The target is a bacterial LACTB2 winged helix domain-containing protein.

Target sequence: MVPSGHGEPIVDHVALIDDRIAKHERRKEKIYKLIAEQPRSGFELAQAIWGNVAVTQAFLTLSEVIGHADLLVNEGRVREAKDGEVVRYEATA

Starting nanobody, numbered sequentially along the chain: EVQLVESGGGLVQAGGSLRLSCVASGITVASDTMAWYRQPPGNERDWVATIRPEGITYADSVKGRFTVSRDNAKNTLYLQMNSLEPEDTATYYCWDDDDWIWGQGTLVTVSS

A model of the two together, with the target as the first chain:
Amino acid sequence: MVPSGHGEPIVDHVALIDDRIAKHERRKEKIYKLIAEQPRSGFELAQAIWGNVAVTQAFLTLSEVIGHADLLVNEGRVREAKDGEVVRYEATA
Amino acid sequence: EVQLVESGGGLVQAGGSLRLSCVASGITVASDTMAWYRQPPGNERDWVATIRPEGITYADSVKGRFTVSRDNAKNTLYLQMNSLEPEDTATYYCWDDDDWIWGQGTLVTVSS
């Protein structure tokens, strides 16, 4: 590390990236816990997190939860299951 | 284990002021994106203000009357409410967007 005698301290970009990754991992784990409690659709996940704000901001809240849920599917921790026309995520274990 | 607890609500006359606090425990919120929402009786929860590391934004209905601040040493978010109107009557909620946590709410009643 080279000290900066006249300017702002040099920001550690690796530490900032690591913090963002850790926050995304915590959010993914919160999604997993909700699915493990009971099978939930993407909308039911958004409602569990945001309550009725999920209704007024449906696109943004739904996109966020689906992103995390799809990662869990890719990891094999969650699967999609159809219940009529509704797709719900459910825990594989 | 992790919670946000609001306080400072109460009954106040129109034109009055209140300061709400939101104390976080179990997490550090110093650089988090956080927000205040309010739910008028019998209505949906409405956005009031958001604080980010880069700045603060307010709903049009509260601009110039409400001010958000935070005290990192106390792990606390504040909402200073001035020039209160009866339409500001609501339960006020604190939200941490980084970890997706709601507070329990604090009731503000503004009487005419």
């Amino acid at each position: 590390m080279v000290p900066s005698g006249h300017g702002e301290p040099i920001v550690d970009h690796v530490a900032l990236i690591d913090d963002r990754i850790a926050k995304h991992e915590r959010r993914k784990e919160k999604i997993y816990k909700l699915i493990a409690e009971q099978p939930r659709s993407g909308f039911e996940l958004a409602q569990a997190i945001w309550g009725n704000v999920a209704v007024t901001q449906a696109f943004l809240t739904l996109s966020e939860v689906i992103g995390h849920a799809d990662l869990l599917v890719n990891e094999g921790r969650v699967r999609e299951a159809k219940d009529g026309e509704v797709v719900r995520y459910e825990a594989t274990a | 284990e992790v919670q946000l607890v609001e306080s400072g609500g109460g009954l106040v006359q129109a034109g009055g002021s209140l300061r709400l606090s939101c104390v976080a425990s179990g997490i550090t919120v110093a650089s988090d994106t956080m927000a205040w929402y309010r739910q008028p009786p019998g209505n949906e929860r409405d956005w009031v203000a958001t604080i980010r590391p880069e700045g603060i934004t307010y709903a049009d209905s509260v601009k110039g009357r409400f001010t958000v601040s935070r005290d990192n040493a106390k792990n606390t978010l504040y909402l200073q409410m001035n020039s209160l109107e009866p339409e500001d009557t609501a339960t006020y909620y604190c939200w941490d967007d980084d970890d997706w946590i709601w507070g329990q709410g604090t009731l503000v009643t503004v009487s005419s």

All structures and outcomes here are computed predictions, with no experiment behind them.

## Mutant 1: W100Q

W100, in the binder's CDR3, nestles among target R27, I31, I49, W50, E64 and H68 and has a backbone hydrogen bond to K30. W100Q underperforms the starting baseline by a wide margin in silico. No reliable pose emerges, probably because a smaller, polar side chain cannot fill this partly hydrophobic pocket.

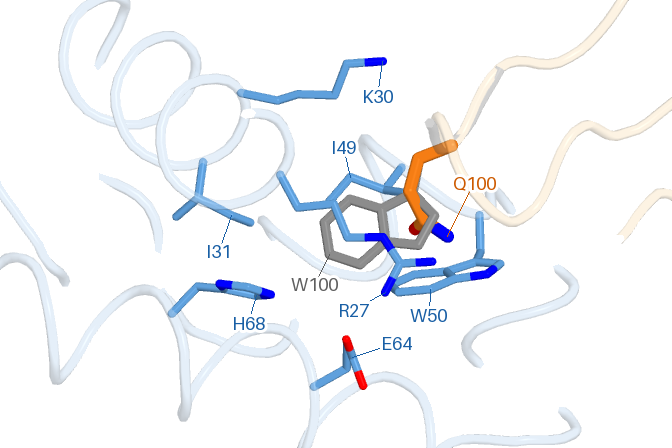
W100Q laid onto the baseline pose, with the old side chain gray, the new one orange, and target R27, K30, I31, I49, W50, E64 and H68 blue. In every panel, a dashed line is a polar contact in that particular model; the text follows the consensus of the predictions, so the two can differ.

## Mutant 2: I101D

CDR3 residue I101 only grazes target K30. I101D performs about level with the baseline, which stays. The pose shifts: D101 forms a salt bridge with K30, and binder Y37 and E44 gain hydrogen bonds to target W50 and Q47, while binder W102 loses its bond to target I49. Gains and losses may cancel.

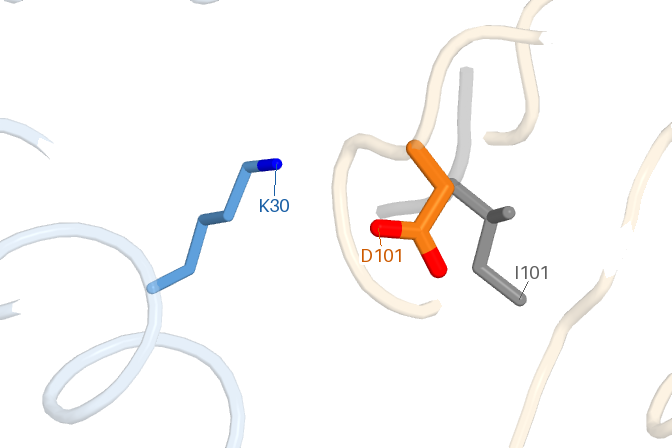
I101D beside target K30, with the old binder laid onto the new pose.

## Mutant 3: D32V+W95F+D97S

D32 in CDR1 pairs with target K23. In CDR3, W95 rests on target W50, and D97 holds target R27 by a salt bridge and a backbone hydrogen bond. The mutant underperforms in silico and is dropped. F95 keeps the packing and S97 the backbone bond, but both salt bridges vanish. Lost charge pairing may contribute, though no swap is isolated.

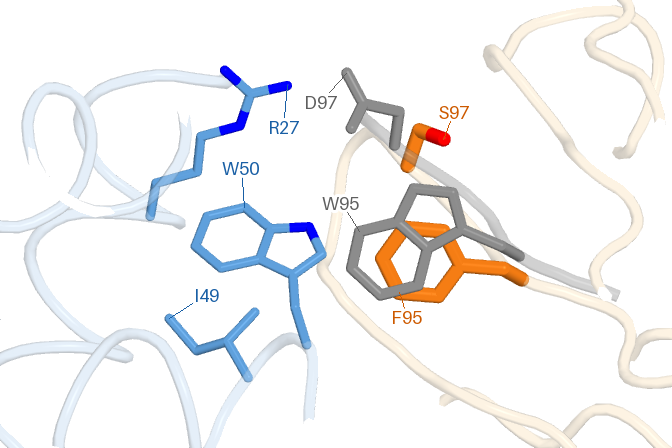
D97S and W95F with target R27, I49 and W50.

## Mutant 4: R52N+D99Q+W100F

R52 in CDR2 has no lasting target contact. In CDR3, D99 has a salt bridge to target R26 and a backbone hydrogen bond to K30, and W100 fills the pocket. Together the swaps heavily underperform the baseline. Without a dependable pose, the damage cannot be traced to particular contacts.

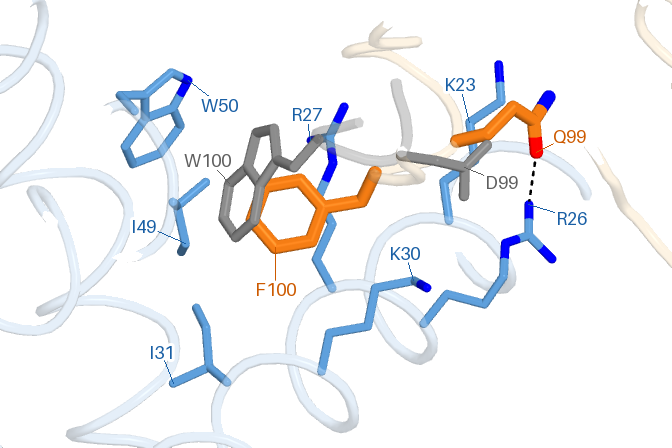
W100F and D99Q with target K23, R26, R27, K30, I31, I49 and W50.

## Mutant 5: W95F+D98I+D99N

Within CDR3, W95 lies against target W50, while D98 and D99 form salt bridges with target K23 and R26. In silico, this combination underperforms, leaving the baseline unchanged. F95 and I98 preserve the packing, and N99 hydrogen-bonds to R26. Both salt bridges and the backbone bond to target K30 disappear, and any of these losses could matter.

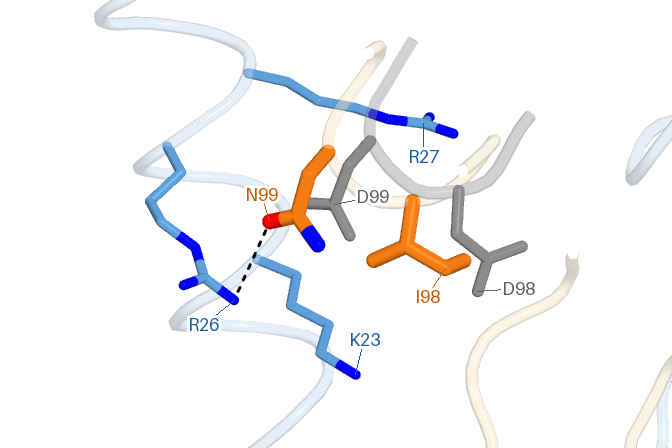
D99N and D98I with target K23, R26 and R27.

## Mutant 6: W100I

This swap puts a branched aliphatic residue where binder W100 meets target I31, I49, W50 and their neighbors. It underperforms severely in silico and yields no trustworthy pose. Taken with W100Q, this suggests that hydrophobicity alone is insufficient and that the pocket needs a broad aromatic ring.

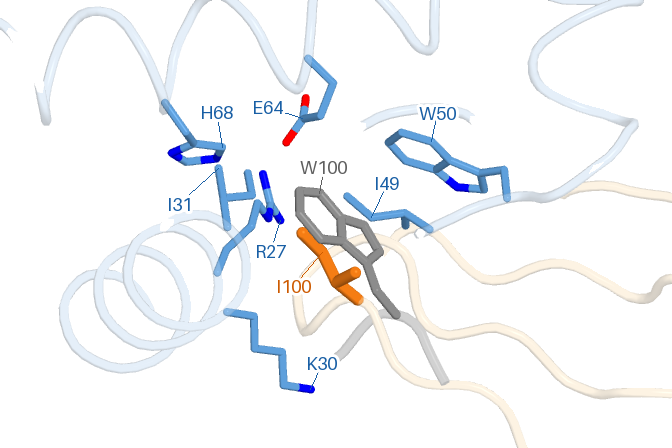
W100I with target R27, K30, I31, I49, W50, E64 and H68.

## Mutant 7: R52N+D99N+W100F

Binder R52 has no steady partner, D99 engages target R26 and K30, and W100 occupies the pocket. The mutant underperforms, so the starting design remains the baseline. F100 reaches the same residues as tryptophan and N99 contacts target K23 and R26, but binder D97 loses its backbone bond to target R27. Only position 99 differs from mutant 4, so asparagine appears less harmful than glutamine in this setting.

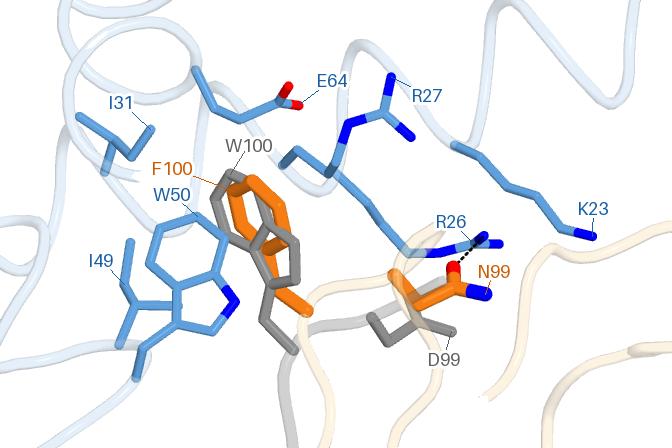
W100F and D99N with target K23, R26, R27, I31, I49, W50 and E64.

## Mutant 8: D97N

D97 in CDR3 makes a salt bridge and a backbone hydrogen bond with target R27. Its neutral counterpart outperforms it in silico, and D97N joins the baseline. N97 merely brushes target R27, W50 and E64, while binder D32 now sits near the like-charged target D19. These contacts do not explain the gain, although removing a negative charge near E64 may help.

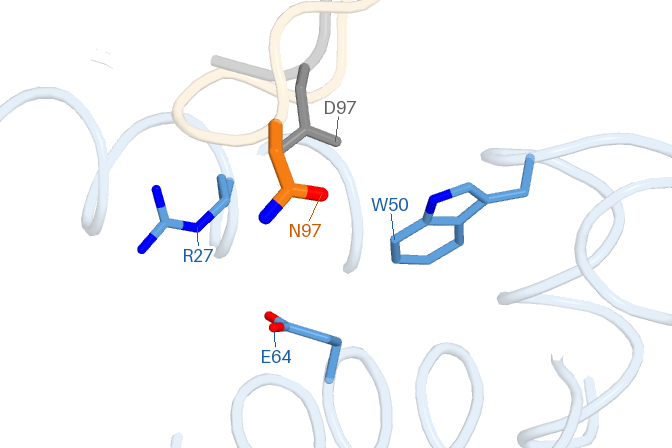
D97N with target R27, W50 and E64.

## Mutant 9: T28R+D32R+D98W

In CDR1, T28 has a backbone hydrogen bond to target K23, and D32 pairs with that lysine. D98 in CDR3 has a backbone bond to target R27. The mutant greatly underperforms the new baseline and is discarded. In a shifted pose, W98 lies on target D19, R20 and K23, but R28 disengages, R32 approaches target R26, and binder W102 loses its packing. Added positive charge probably suits this basic helix poorly.

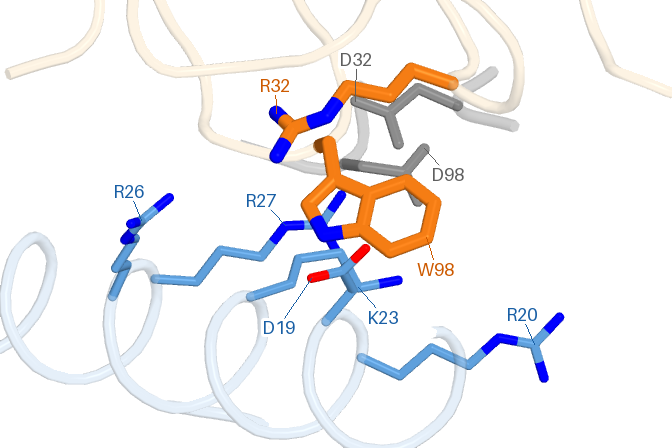
D98W and D32R with target D19, R20, K23, R26 and R27.

## Mutant 10: I27D+W95Y+I101W

I27 in CDR1 skims target R26. In CDR3, W95 leans on target W50 and I101 grazes K30. The baseline far outperforms this mutant in silico. Y95 adds a hydrogen bond to W50 and W101 remains peripheral, while D27 finds no partner and binder T28 loses its bond to target K23. A disturbed CDR1 is one possible cause.

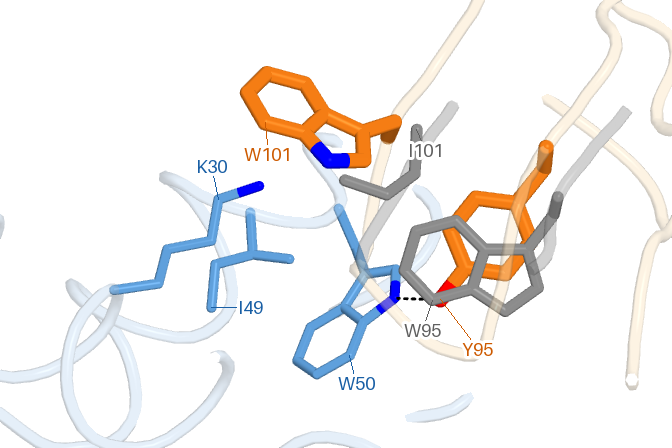
W95Y and I101W with target K30, I49 and W50.

## Mutant 11: D99Q

Binder D99 lies against target K23, pairs with R26 and has a backbone bond to K30. Alone, D99Q underperforms by a large margin and is not kept. Q99 retains these partners, with a hydrogen bond replacing the salt bridge. The pose moves and binder T28 releases K23, so the cost may come from rearrangement rather than charge alone.

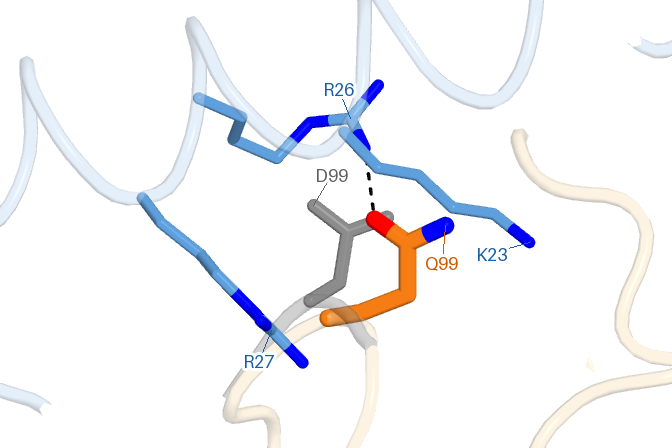
D99Q with target K23, R26 and R27.

## Mutant 12: S31T

S31 in CDR1 makes glancing contact with target L16. S31T roughly matches the baseline in silico and is not adopted. T31 has no consistent partner, so its extra methyl group seems to add nothing.

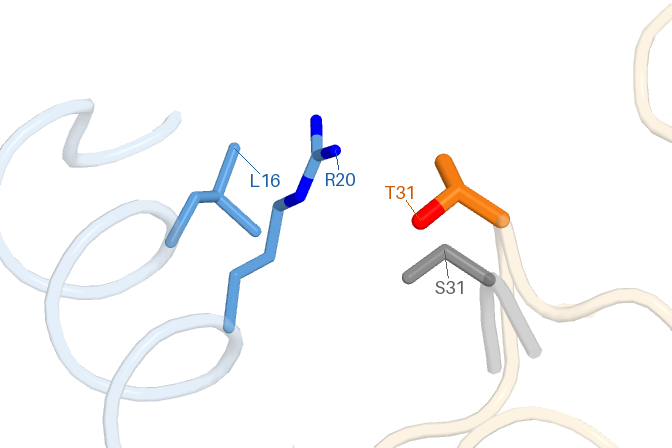
S31T with target L16 and R20.

## Mutant 13: I27V

CDR1 residue I27 just reaches target R26. Shortening it to valine makes little computed difference, and the baseline stands. V27 lightly touches target K23 and R26, consistent with an edge position that tolerates a smaller hydrophobic residue.

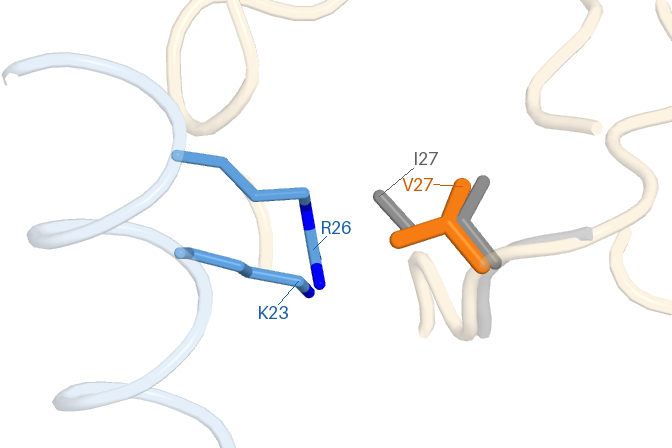
I27V with target K23 and R26.

## Mutant 14: S31W+N97Q+D98E

Binder S31 grazes target L16, N97 brushes target R27, W50 and E64, and D98 has a backbone bond to R27. This mutant outperforms in silico and becomes the baseline. W31 gains packing against target V11 and a backbone bond to R20, while Q97 stays loosely engaged. E98 rests on R20 and adds a salt bridge to R27. Greater reach at 31 and 98 may outweigh binder W100's lost contact with target E64 and bond to K30, but credit cannot be divided.

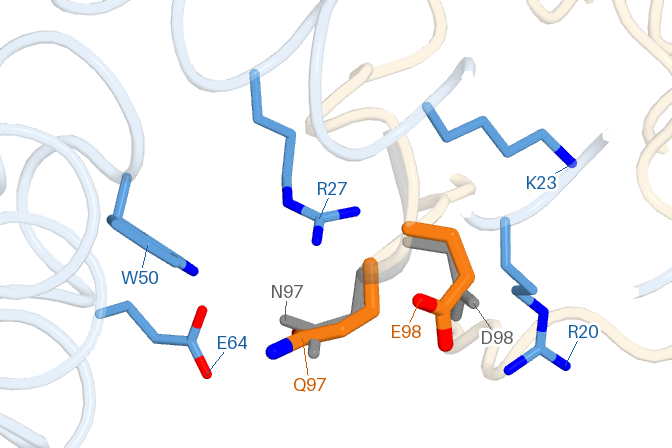
D98E and N97Q with target R20, K23, R27, W50 and E64.

## Mutant 15: W31K+D32I+D99Q

In CDR1, W31 contacts target V11 and R20, and D32 pairs with target K23. In CDR3, D99 engages target K23, R26 and K30. The swaps underperform drastically in silico, give no credible pose and are dropped. D99Q is harmful alone in mutant 11, and a more positive CDR1 may compound the problem.

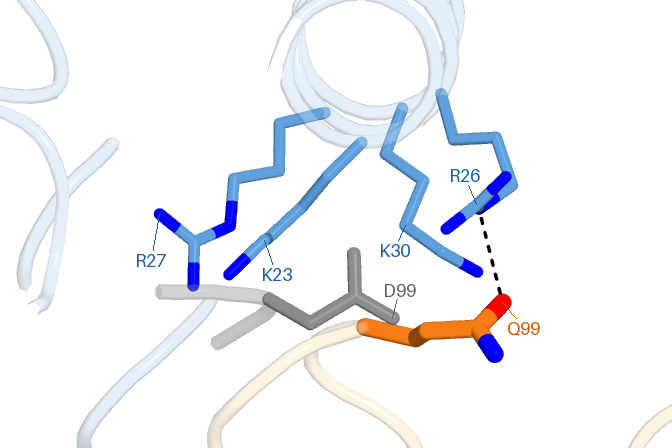
D99Q with target K23, R26, R27 and K30.

## Mutant 16: D99L

Leucine replaces the CDR3 aspartate that pairs with target R26 and contacts K23 and K30. D99L outperforms the baseline in silico and is carried forward. L99 gives up the salt bridge but keeps the other contacts. Binder W31 now packs against target L16, D32 against K23, and W100 regains its backbone bond to K30. Charge at 99 is evidently dispensable, and leucine may suit the aliphatic stem of K23 better than aspartate or glutamine does.

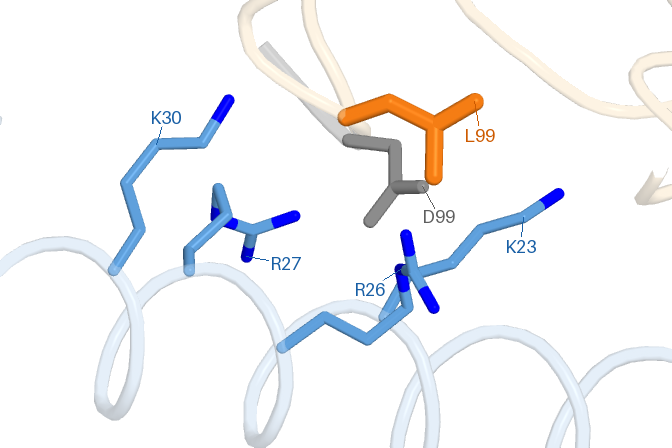
D99L with target K23, R26, R27 and K30.

## Mutant 17: D32A

D32 in CDR1 now forms salt bridges with target R20 and K23, while lying close to the acidic D19. In silico, alanine underperforms sharply, so D32 stays. A32 makes no stable contact, and binder I27, T28 and W31 lose interactions with K23 or R20. Although binder E98 and L99 gain contacts, the aspartate appears to be a CDR1 anchor that they cannot replace.

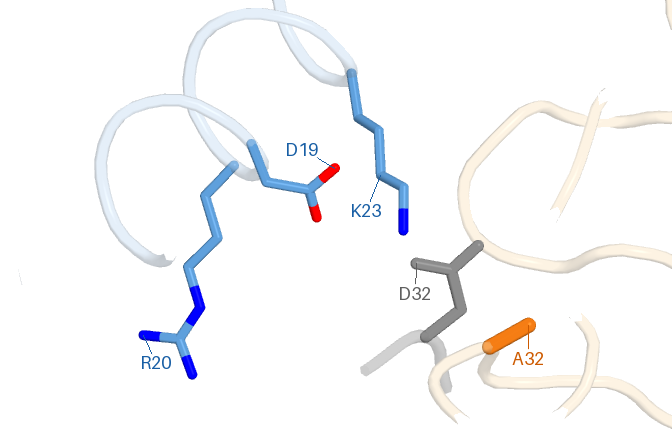
D32A with target D19, R20 and K23.

## Mutant 18: P53V

P53 in CDR2 sits at the fringe of target R20. The mutant comes out about even with the baseline, which is retained. V53 touches R20 just as faintly, suggesting that this position contributes little.

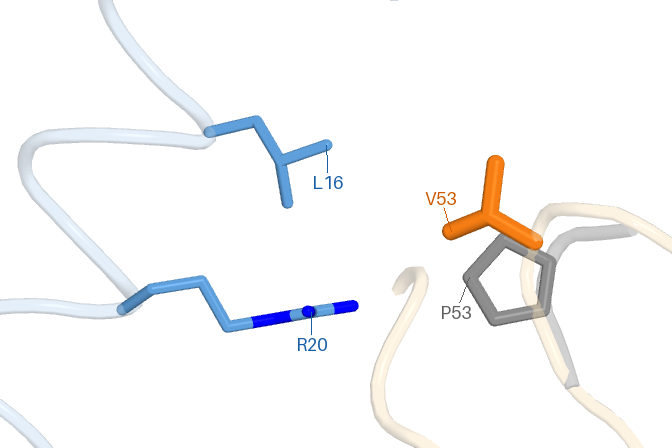
P53V with target L16 and R20.

## What the predictions favor

The best design is mutant 16, which carries S31W+D97Q+D98E+D99L relative to the start. It far outperforms the starting nanobody in silico, and its interface is predicted with confidence.

Final sequence: EVQLVESGGGLVQAGGSLRLSCVASGITVAWDTMAWYRQPPGNERDWVATIRPEGITYADSVKGRFTVSRDNAKNTLYLQMNSLEPEDTATYYCWDQELWIWGQGTLVTVSS

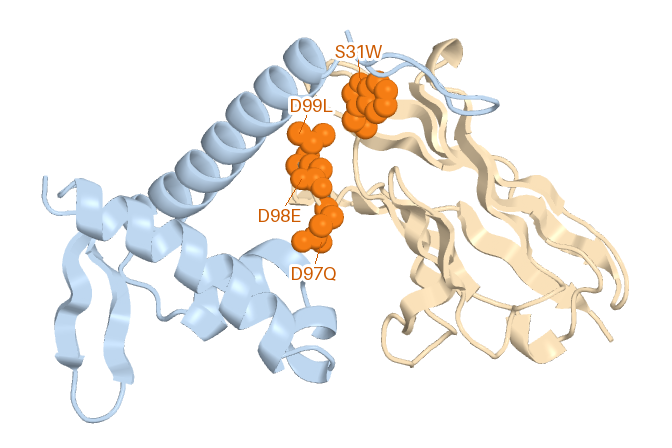
The whole final complex, with the target pale blue, the binder pale orange and side chains that differ from the start as orange spheres.

The predictions favor an aromatic anchor, binder W100, in the pocket around target I31, I49, W50 and H68. Beside it, binder W95 covers target W50, and framework Y37, R45 and W102 meet target V53.

Along the target's basic helix, they favor selectively placed acids: binder D32 for target R20 and K23, and binder E98 for target R27. A neutral amide is preferred to aspartate at binder position 97, and leucine at 99. Binder W31 adds packing on target L16, though its benefit, like that of Q97 and E98, is seen only in combination.

The modelled results argue against glutamine or isoleucine at 100, glutamine at 99, and removing the acid at 32. Positive residues in CDR1 are also suspect, although they are tested only alongside other swaps.